A glutamate in a loop is the most distinctive residue of this site on a nucleotide pyrophosphohydrolase from Chloroflexota. The starting antibody Fv meets it with VH arginines, while VL lies along a nearby helix.

Target sequence: MTDDAPEAELSLHAAQAQVEASIQALGGYWPPLANLARLFEECGEVARVVNQTHGPKRRKPGEPTPEVAEELGDALYTLLVLANSLEVDLTTALRAVLAKYEQRDRGTG

Starting Fv: VH: DVQLQESGPSLVKPSQTLSLTCSVTGDSENVPRFSWIRKFPGNRLEYMGYVNWDGDTYYNPSLKSRISITRDTSKNQYYLDLNSVTTEDTATYYCANRYFDYWGQGTLVTVSA VL: DIVLTQSPATLSVTPGNSVSLSCRASQSVYQLLHWYQQKSHESPRLLIKAATYRDSGIPSRFSGSGSGTDFTLSINSVETEDFGMYFCQQQWLGSSTFGGGTKLEIK

The two are predicted to dock like this:
């Protein structure tokens, strides 16, 4: 790792590559169903933390707690693992979805 | 552990189809994918393609018109068909698993009249 | 579409000395560059995965470094059993290519 790496940006493509390298170092991907089950589990943790922080006596407004950021990060990481295990290029997939929603919103507007 | 074994003819005539089988035994911790790779007499390796767990395939563009990789999951066998071979297809053919940490021992196929 | 260029094509070394082998990619492959050893009449053997991680059972004299387009396999204190061919390979989103190889031979 160079000290001059752009610290302000991590592209989705680069993130998938980093996850791929880490998984290969750990011996490869779990079966697809196990990765999917892990994603549901992490989404549940996000829901738990969001409910705690945005309930009637939540913490300071506008700033998520480190726990919320950590759980969102875990969910994203797990989605990247699942995508890699299924050979999905998330950059291409997300661009297609964003274009679809932009066109639908303009058309229906 | 996973063990892979290539089998098929050692001699094929030009213009015919080269057909090889990769037999896989043992347990894998990874999502199944099996690749075919060949080594030419000059020690150059060429990635030929794969068949994935769901039956999807990838073929090296240089071979795309001549190659077919298929599977029989009930036998845990993976097949390579290379059509219209020439002497340039003489090579040692290997199968390997998803991350290439397990390889078969290789089978030499000679293409000659 | 990614081309891997290995240099040198042949490297002569006296056992006990250290060597470095180069692999350069025509575009970034991030850390997804792998190294293999192939001795005569044997199948390729995975040495280094994802640029820097030794595969199980690989001696510590083998190490890898690099990212992006420029990668190095280092062998400290070469042993007689290390002579043979060395290949780099990139693998990302299903596609894969191999480098042309470096022959490591006794000086």
């Amino acid at each position: 790792m160079t000290d001059d790496a752009p610290e302000a940006e991590l592209s989705l493509h680069a993130a998938q590559a980093q996850v791929e390298a880490s998984i290969q170092a750990l011996g490869g991907y779990w079966p697809p169903l196990a990765n999917l089950a892990r994603l549901f589990e992490e989404c549940g943790e996000v829901a738990r933390v969001v409910n705690q922080t945005h309930g009637p006596k939540r913490r300071k407004p506008g700033e998520p707690t480190p726990e919320v950021a950590e759980e969102l990060g875990d969910a994203l990481y797990t989605l990247l693992v699942l995508a890699n295990s299924l050979e999905v290029d998330l950059t291409t997939a997300l661009r297609a979805v964003l274009a679809k929603y932009e066109q639908r919103d303009r058309g229906t507007g | 552990d996973v063990q892979l074994q290539e089998s098929g003819p050692s001699l094929v005539k030009p213009s015919q189809t080269l057909s090889l089988t990769c037999s896989v035994t043992g347990d894998s911790e990874n999502v199944p994918r099996f690749s075919w790779i060949r080594k030419f007499p000059g020690n150059r390796l060429e990635y030929m393609g794969y068949v994935n767990w769901d039956g999807d395939t990838y073929y090296n563009p240089s071979l795309k018109s001549r190659i077919s990789i298929t599977r029989d999951t009930s036998k845990n066998q993976y097949y390579l068909d290379l059509n219209s071979v020439t002497t340039e297809d003489t090579a040692t053919y290997y199968c390997a698993n998803r991350y290439f940490d397990y390889w078969g021992q290789g089978t030499l196929v000679t293409v000659s009249a | 579409d990614i081309v891997l260029t290995q240099s040198p094509a042949t490297l002569s070394v006296t056992p006990g000395n250290s060597v470095s082998l180069s692999c350069r990619a025509s575009q970034s492959v991030y850390q997804l560059l792998h190294w293999y050893q192939q001795k005569s009449h044997e199948s390729p053997r995975l040495l280094i995965k994802a640029a820097t991680y030794r595969d199980s059972g690989i001696p510590s004299r083998f190490s890898g470094s690099g990212s992006g387009t420029d990668f190095t396999l280092s062998i400290n204190s070469v042993e007689t059993e290390d002579f043979g061919m060395y290949f780099c390979q990139q693998q990302w989103l299903g596609s894969s290519t191999f480098g042309g190889g470096t022959k490591l031979e006794i000086k």

All structures and outcomes here are a model's predictions, plausible but untested by experiment. Numbering runs sequentially along each chain, not by antibody convention, and binder residues are marked VH or VL.

## Design 1: VL W92Y

VL W92, in CDR-L3, lies against target H13, Q16, A17 and E20. How is predicted binding affected by W92Y?

Negatively, and the starting design remains the incumbent, the best so far. No reliable pose emerges to explain why, though tyrosine's polar hydroxyl may suit this helix face poorly.

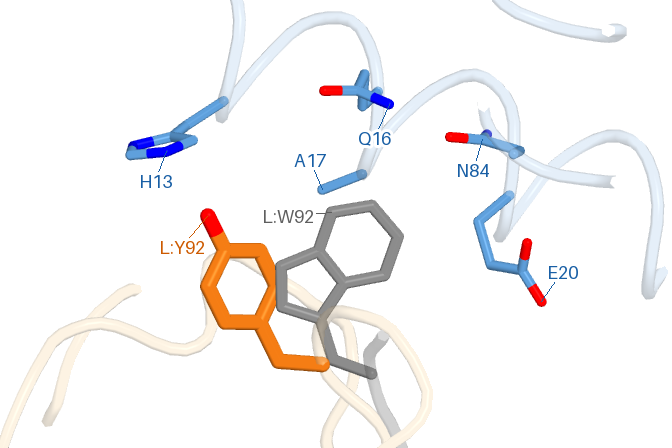
VL W92Y, with the old side chain gray, the new one orange, and target H13, Q16, A17, E20 and N84 blue. Here and below, any dashes link polar atoms that lie close in one sampled model; some don't hold up in repeat predictions, and the text doesn't count them.

## Design 2: VL L32V

VL L32, in CDR-L1, touches target A17, E20 and A21. What happens to affinity when L32V is introduced?

Predicted affinity falls, and the pose is uncertain. The shorter valine may not reach the target's small alanines.

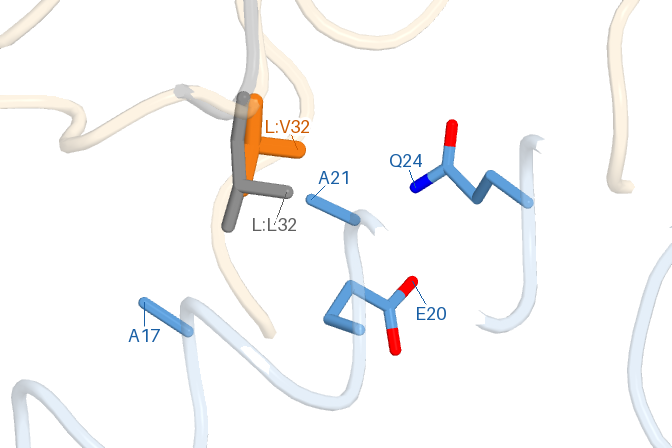
VL L32V, overlaid on the earlier pose, with target A17, E20, A21 and Q24.

## Design 3: VH D54L

VH D54, in CDR-H2, has no lasting contact with the target. Does D54L favour binding or disfavour it?

The model favours it strongly, making this the incumbent. The leucine only grazes target L86, but VH N30 now touches target W30, VH R33 rests against target E87, and VH W53 hydrogen-bonds to the target S85 backbone. Removing a negative charge near E87 may let the surrounding loops settle closer.

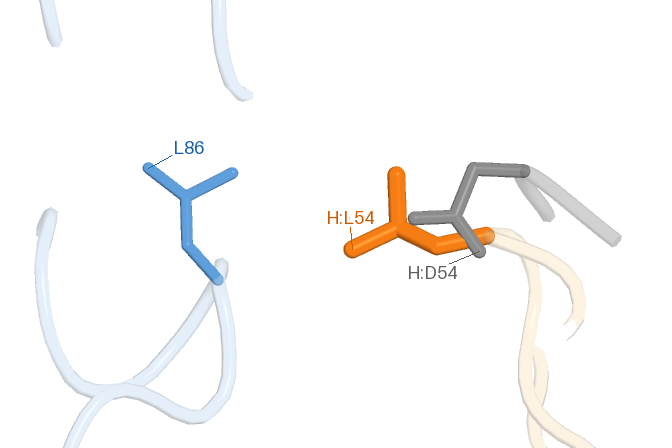
VH D54L beside target L86.

## Design 4: VH R33A with VL Y30D and L32V

VH R33 forms a salt bridge with target E87. VL Y30 hydrogen-bonds to target H13 and covers H13, A14 and A17, while VL L32 meets target A17, E20 and A21. Do these mutations leave binding better or worse than the incumbent's?

Far worse, by prediction, with no dependable pose. Losing both a charge pair and helix coverage is a plausible cause, but the shares cannot be separated.

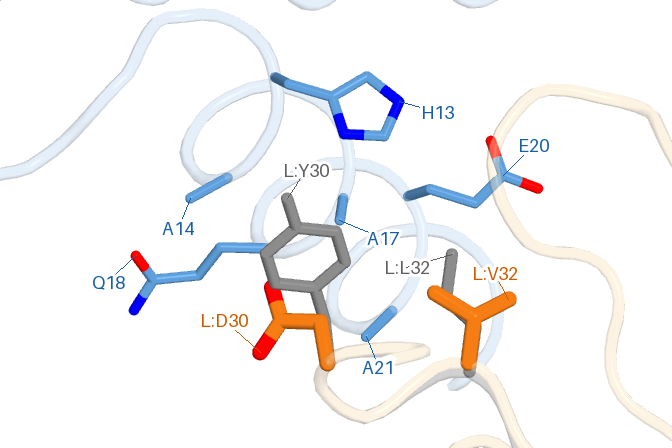
VL L32V and Y30D, overlaid on the earlier pose, with target H13, A14, A17, E20 and A21.

## Design 5: VH N30V with VL L32M and W92E

VH N30 hydrogen-bonds to the target Y29 backbone and touches target W30 and P31. VL L32 and W92 share the target helix around A17 and E20. How does binding respond to replacing all three?

Very negatively, the model predicts, and it cannot place the Fv with confidence. One suspect is the new glutamate, which could repel target E20.

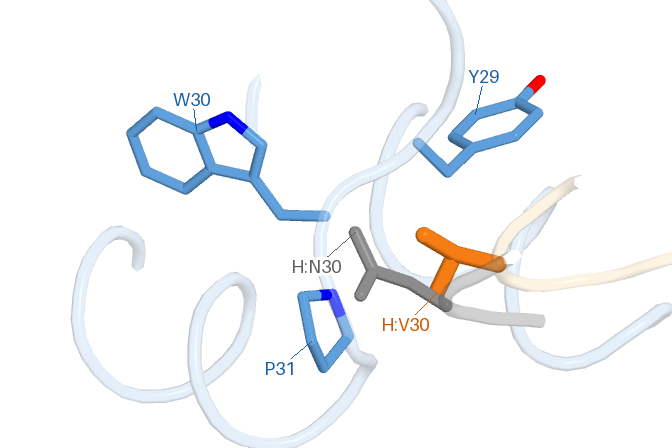
VH N30V with target Y29, W30 and P31.

## Design 6: VH Y99H

VH Y99, in CDR-H3, rests on target Q24 and G28. What does Y99H do to affinity?

Computed affinity falls steeply, and no clear pose remains. Histidine's smaller, more polar ring probably covers the end of the target helix less well.

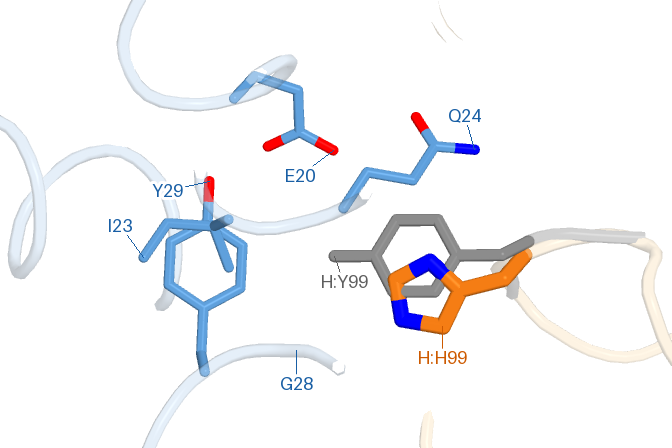
VH Y99H, overlaid on the earlier pose, with target Q24, G28 and Y29.

## Design 7: VH N30P, R98Y and Y99R

VH N30 contacts target Y29, W30 and P31, VH R98 pairs with target E87, and VH Y99 covers target Q24 and G28. Does this combination favour binding or disfavour it?

It heavily disfavours predicted binding, leaving the pose unresolved. An arginine moved one position along may be unable to restore the salt bridge, and proline could also distort CDR-H1.

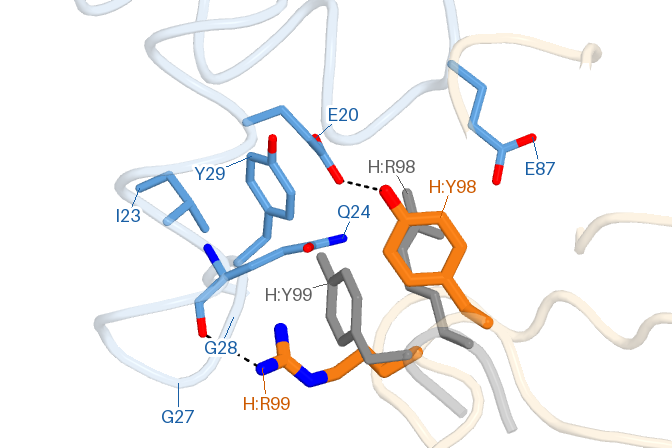
VH Y99R and R98Y with target Q24, G28, Y29 and E87.

## Design 8: VH N30S, W53I and Y99F

VH W53 touches target P32 and L86 and bonds to the S85 backbone. VH N30 still holds the target Y29 backbone, and VH Y99 meets target Q24 and G28. Is binding better or worse with these mutations?

Better in the model, so all three join VH D54L in the incumbent. VH S30 keeps the backbone bond, VH I53 keeps target P32, and VH F99 lies on target Q24 and Y29. VH V31 shifts from target P32 to S85, VH L54 settles against target L86, and VH R98 bonds to the target N84 backbone. Smaller side chains may allow a closer fit, though no single mutation can take the credit.

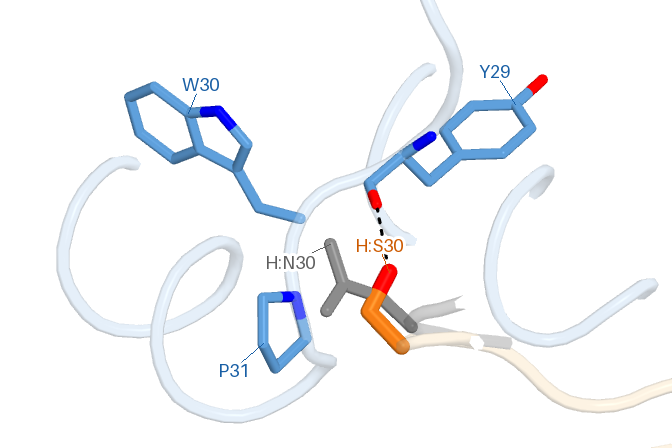
VH N30S with target Y29, W30 and P31.

## Design 9: VH F99V

VH F99 sits against target Q24 and Y29. How is binding affected by F99V?

Very negatively, according to the prediction. Valine only brushes Q24, and VH R98 loses a hydrogen bond to the target S85 backbone. Hydrophobicity without the ring's reach seems insufficient.

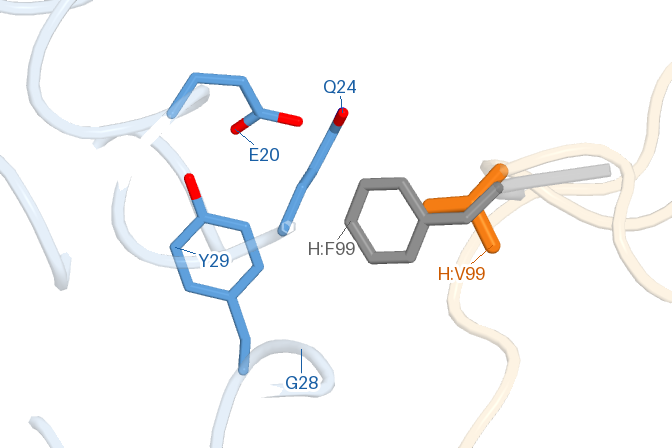
VH F99V with target E20, Q24, G28 and Y29.

## Design 10: VH R98Q and F99K with VL A50V

VH R98 engages target Y29, E87 and the backbone of N84 and S85. VH F99 touches target Q24 and Y29, and VL A50 touches target A21. What happens to affinity when all three change?

Modelled affinity drops sharply, without a trustworthy pose. Losing the salt bridge and the ring could account for it, so VL A50V cannot be judged alone.

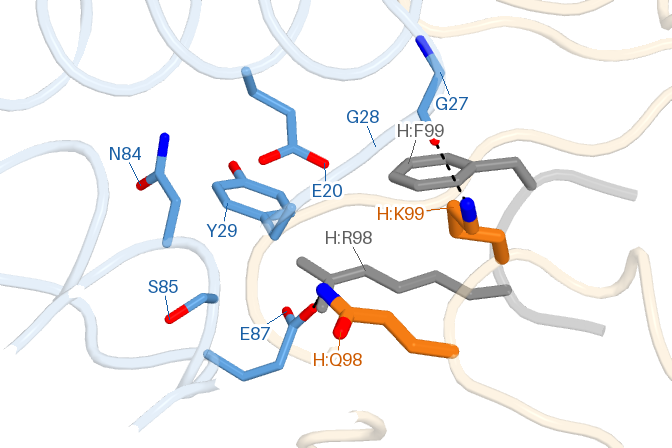
VH R98Q and F99K with target Y29, N84, S85 and E87.

## Design 11: VH N52Y

VH N52, in CDR-H2, leans on target E87. Does N52Y help binding or hinder it?

It is predicted to hinder it greatly. Tyrosine keeps the E87 contact and adds a hydrogen bond to the target S85 backbone, but VH L54 loses target L86. The bulky ring may prop the loop away, costing more than the new bond returns.

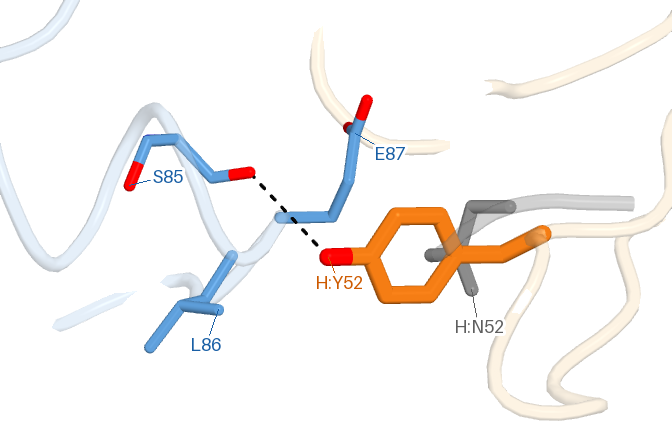
VH N52Y with target S85, L86 and E87.

## Design 12: VH I53H

VH I53 contacts target P32. Does I53H leave the Fv binding better or worse than the incumbent?

Worse, as computed. Histidine touches target L86 instead, and VH L54 loses that contact. VH V31 slips from target S85 back to P32, and VL W92 leaves target N84. The ring may compete with its neighbouring leucine for L86.

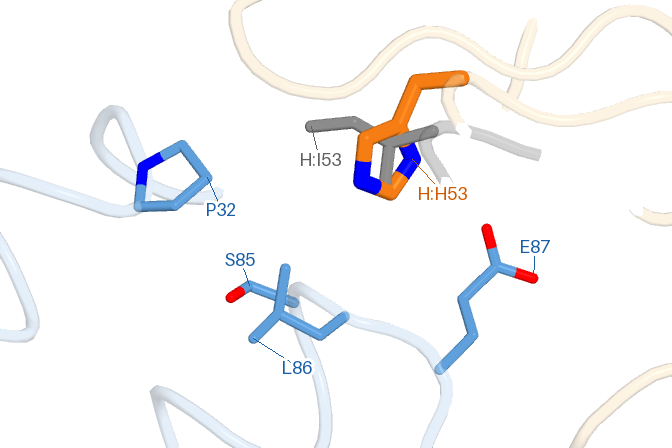
VH I53H with target P32, S85, L86 and E87.

## Design 13: VH R98G

VH R98 touches target Y29, bonds to the N84 and S85 backbone, and forms a salt bridge with E87. How does R98G affect binding?

Very negatively in the model, which finds no convincing pose. Glycine removes the long, charged side chain that apparently ties these parts of the target together, and may also loosen CDR-H3.

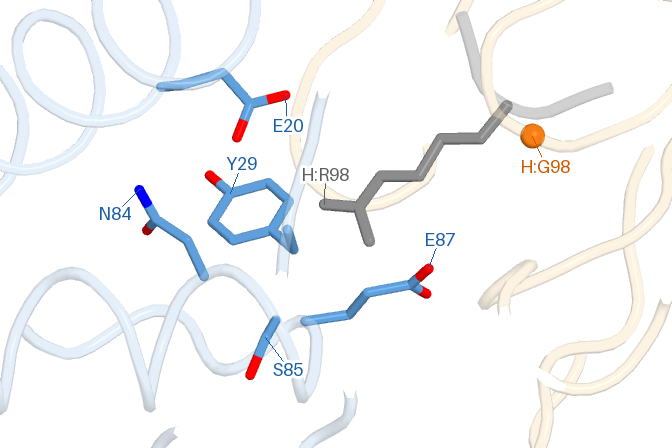
VH R98G with target Y29, N84, S85 and E87.

## Design 14: VL W92F

VL W92 now hydrogen-bonds to target H13 and touches H13, Q16, A17, E20 and N84. What happens to affinity with W92F?

Predicted affinity rises, and the mutation joins the incumbent. Phenylalanine still covers H13, Q16, A17 and E20, giving up the hydrogen bond and N84. VH F99 gains target G28, while VH R98 stops pressing on target E87 but keeps the salt bridge. Given tyrosine's earlier result, a compact, wholly nonpolar ring seems to fit best, although the backgrounds differ.

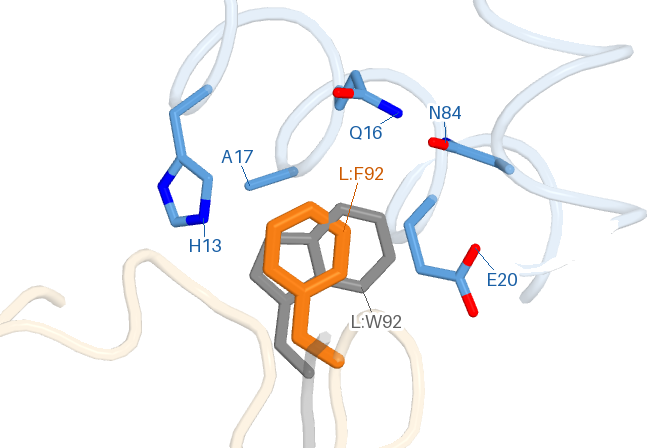
VL W92F with target H13, Q16, A17, E20 and N84.

## Design 15: VH S30W, R98T and F99Y

VH S30 touches target W30 and P31, VH R98 holds target Y29, N84, S85 and E87, and VH F99 covers target Q24, G28 and Y29. Do these mutations favour binding or disfavour it?

They strongly disfavour modelled binding. The tryptophan bonds to the target W30 backbone and reaches P32, the tyrosine keeps target Q24 and Y29, and VL H34 bonds to Q24. However, threonine makes no stable contact, VH V31 loses target Y29 and S85, and VH N52 loses its bond to target E87. The missing arginine is the likeliest cause, judging by VH R98G.

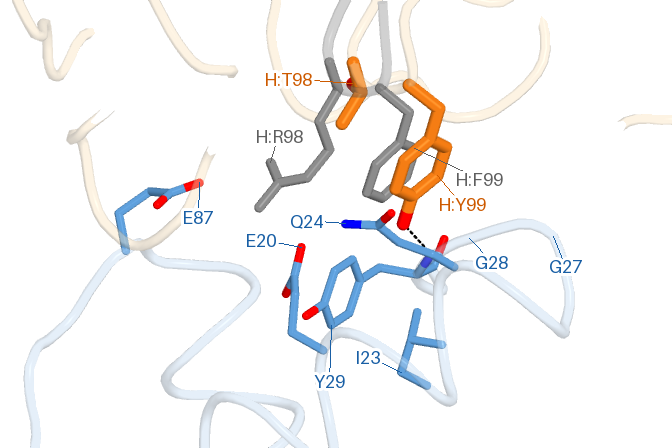
VH F99Y and R98T with target Q24, G28, Y29 and E87.

## Design 16: VL Y30I

VL Y30 hydrogen-bonds to target H13 and lies over H13, A14 and A17. Is binding better or worse after Y30I?

Much worse, by prediction. Isoleucine keeps the alanines but loses H13. Across the interface, VH V31 parts from target Y29, and target E87 loses its VH Y50 contact and VH N52 bond. Tyrosine's hold on H13 may help orient the whole Fv.

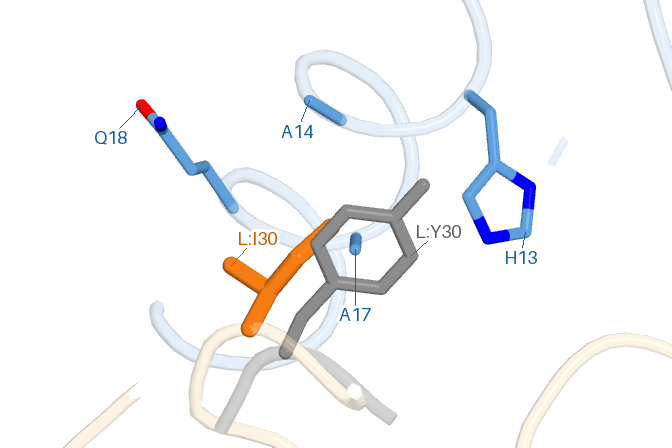
VL Y30I with target H13, A14, A17 and Q18.

## What does this target want from a binder?

The best overall is design 14, carrying VH N30S, W53I, D54L and Y99F with VL W92F. It is predicted to bind far better than the start, with moderate confidence in its interface.

Final Fv: VH: DVQLQESGPSLVKPSQTLSLTCSVTGDSESVPRFSWIRKFPGNRLEYMGYVNILGDTYYNPSLKSRISITRDTSKNQYYLDLNSVTTEDTATYYCANRFFDYWGQGTLVTVSA VL: DIVLTQSPATLSVTPGNSVSLSCRASQSVYQLLHWYQQKSHESPRLLIKAATYRDSGIPSRFSGSGSGTDFTLSINSVETEDFGMYFCQQQFLGSSTFGGGTKLEIK

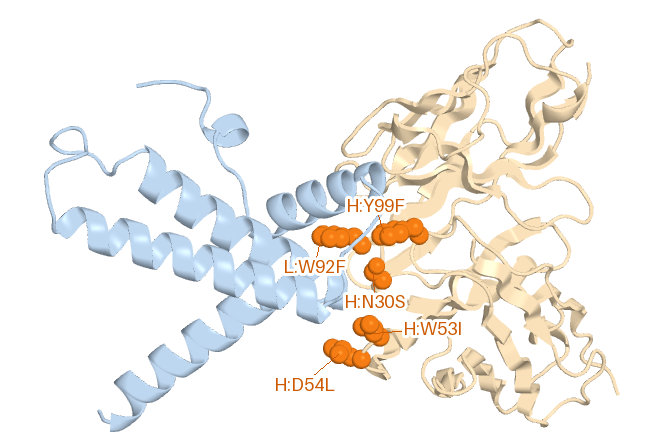
The final complex, with the target pale blue, the binder pale orange, and side chains that differ from the start as orange spheres.

Around target E87, the predictions favour arginine at VH 98, supported by VH N52 and VH R33, though R33 is never mutated alone. In CDR-H2 they prefer aliphatic side chains: isoleucine at VH 53 against target P32, and leucine at VH 54 against target L86. VH 99 appears to need a six-membered aromatic ring over target Q24, G28 and Y29.

Along the target helix, they favour tyrosine at VL 30 to hold H13, leucine at VL 32 to reach the alanines, and phenylalanine at VL 92. They argue against aspartate at VH 54, a bulky ring at VH 52, histidine at VH 53 or 99, valine at VH 99 or VL 32, and giving up VH R98 in exchange for new contacts elsewhere.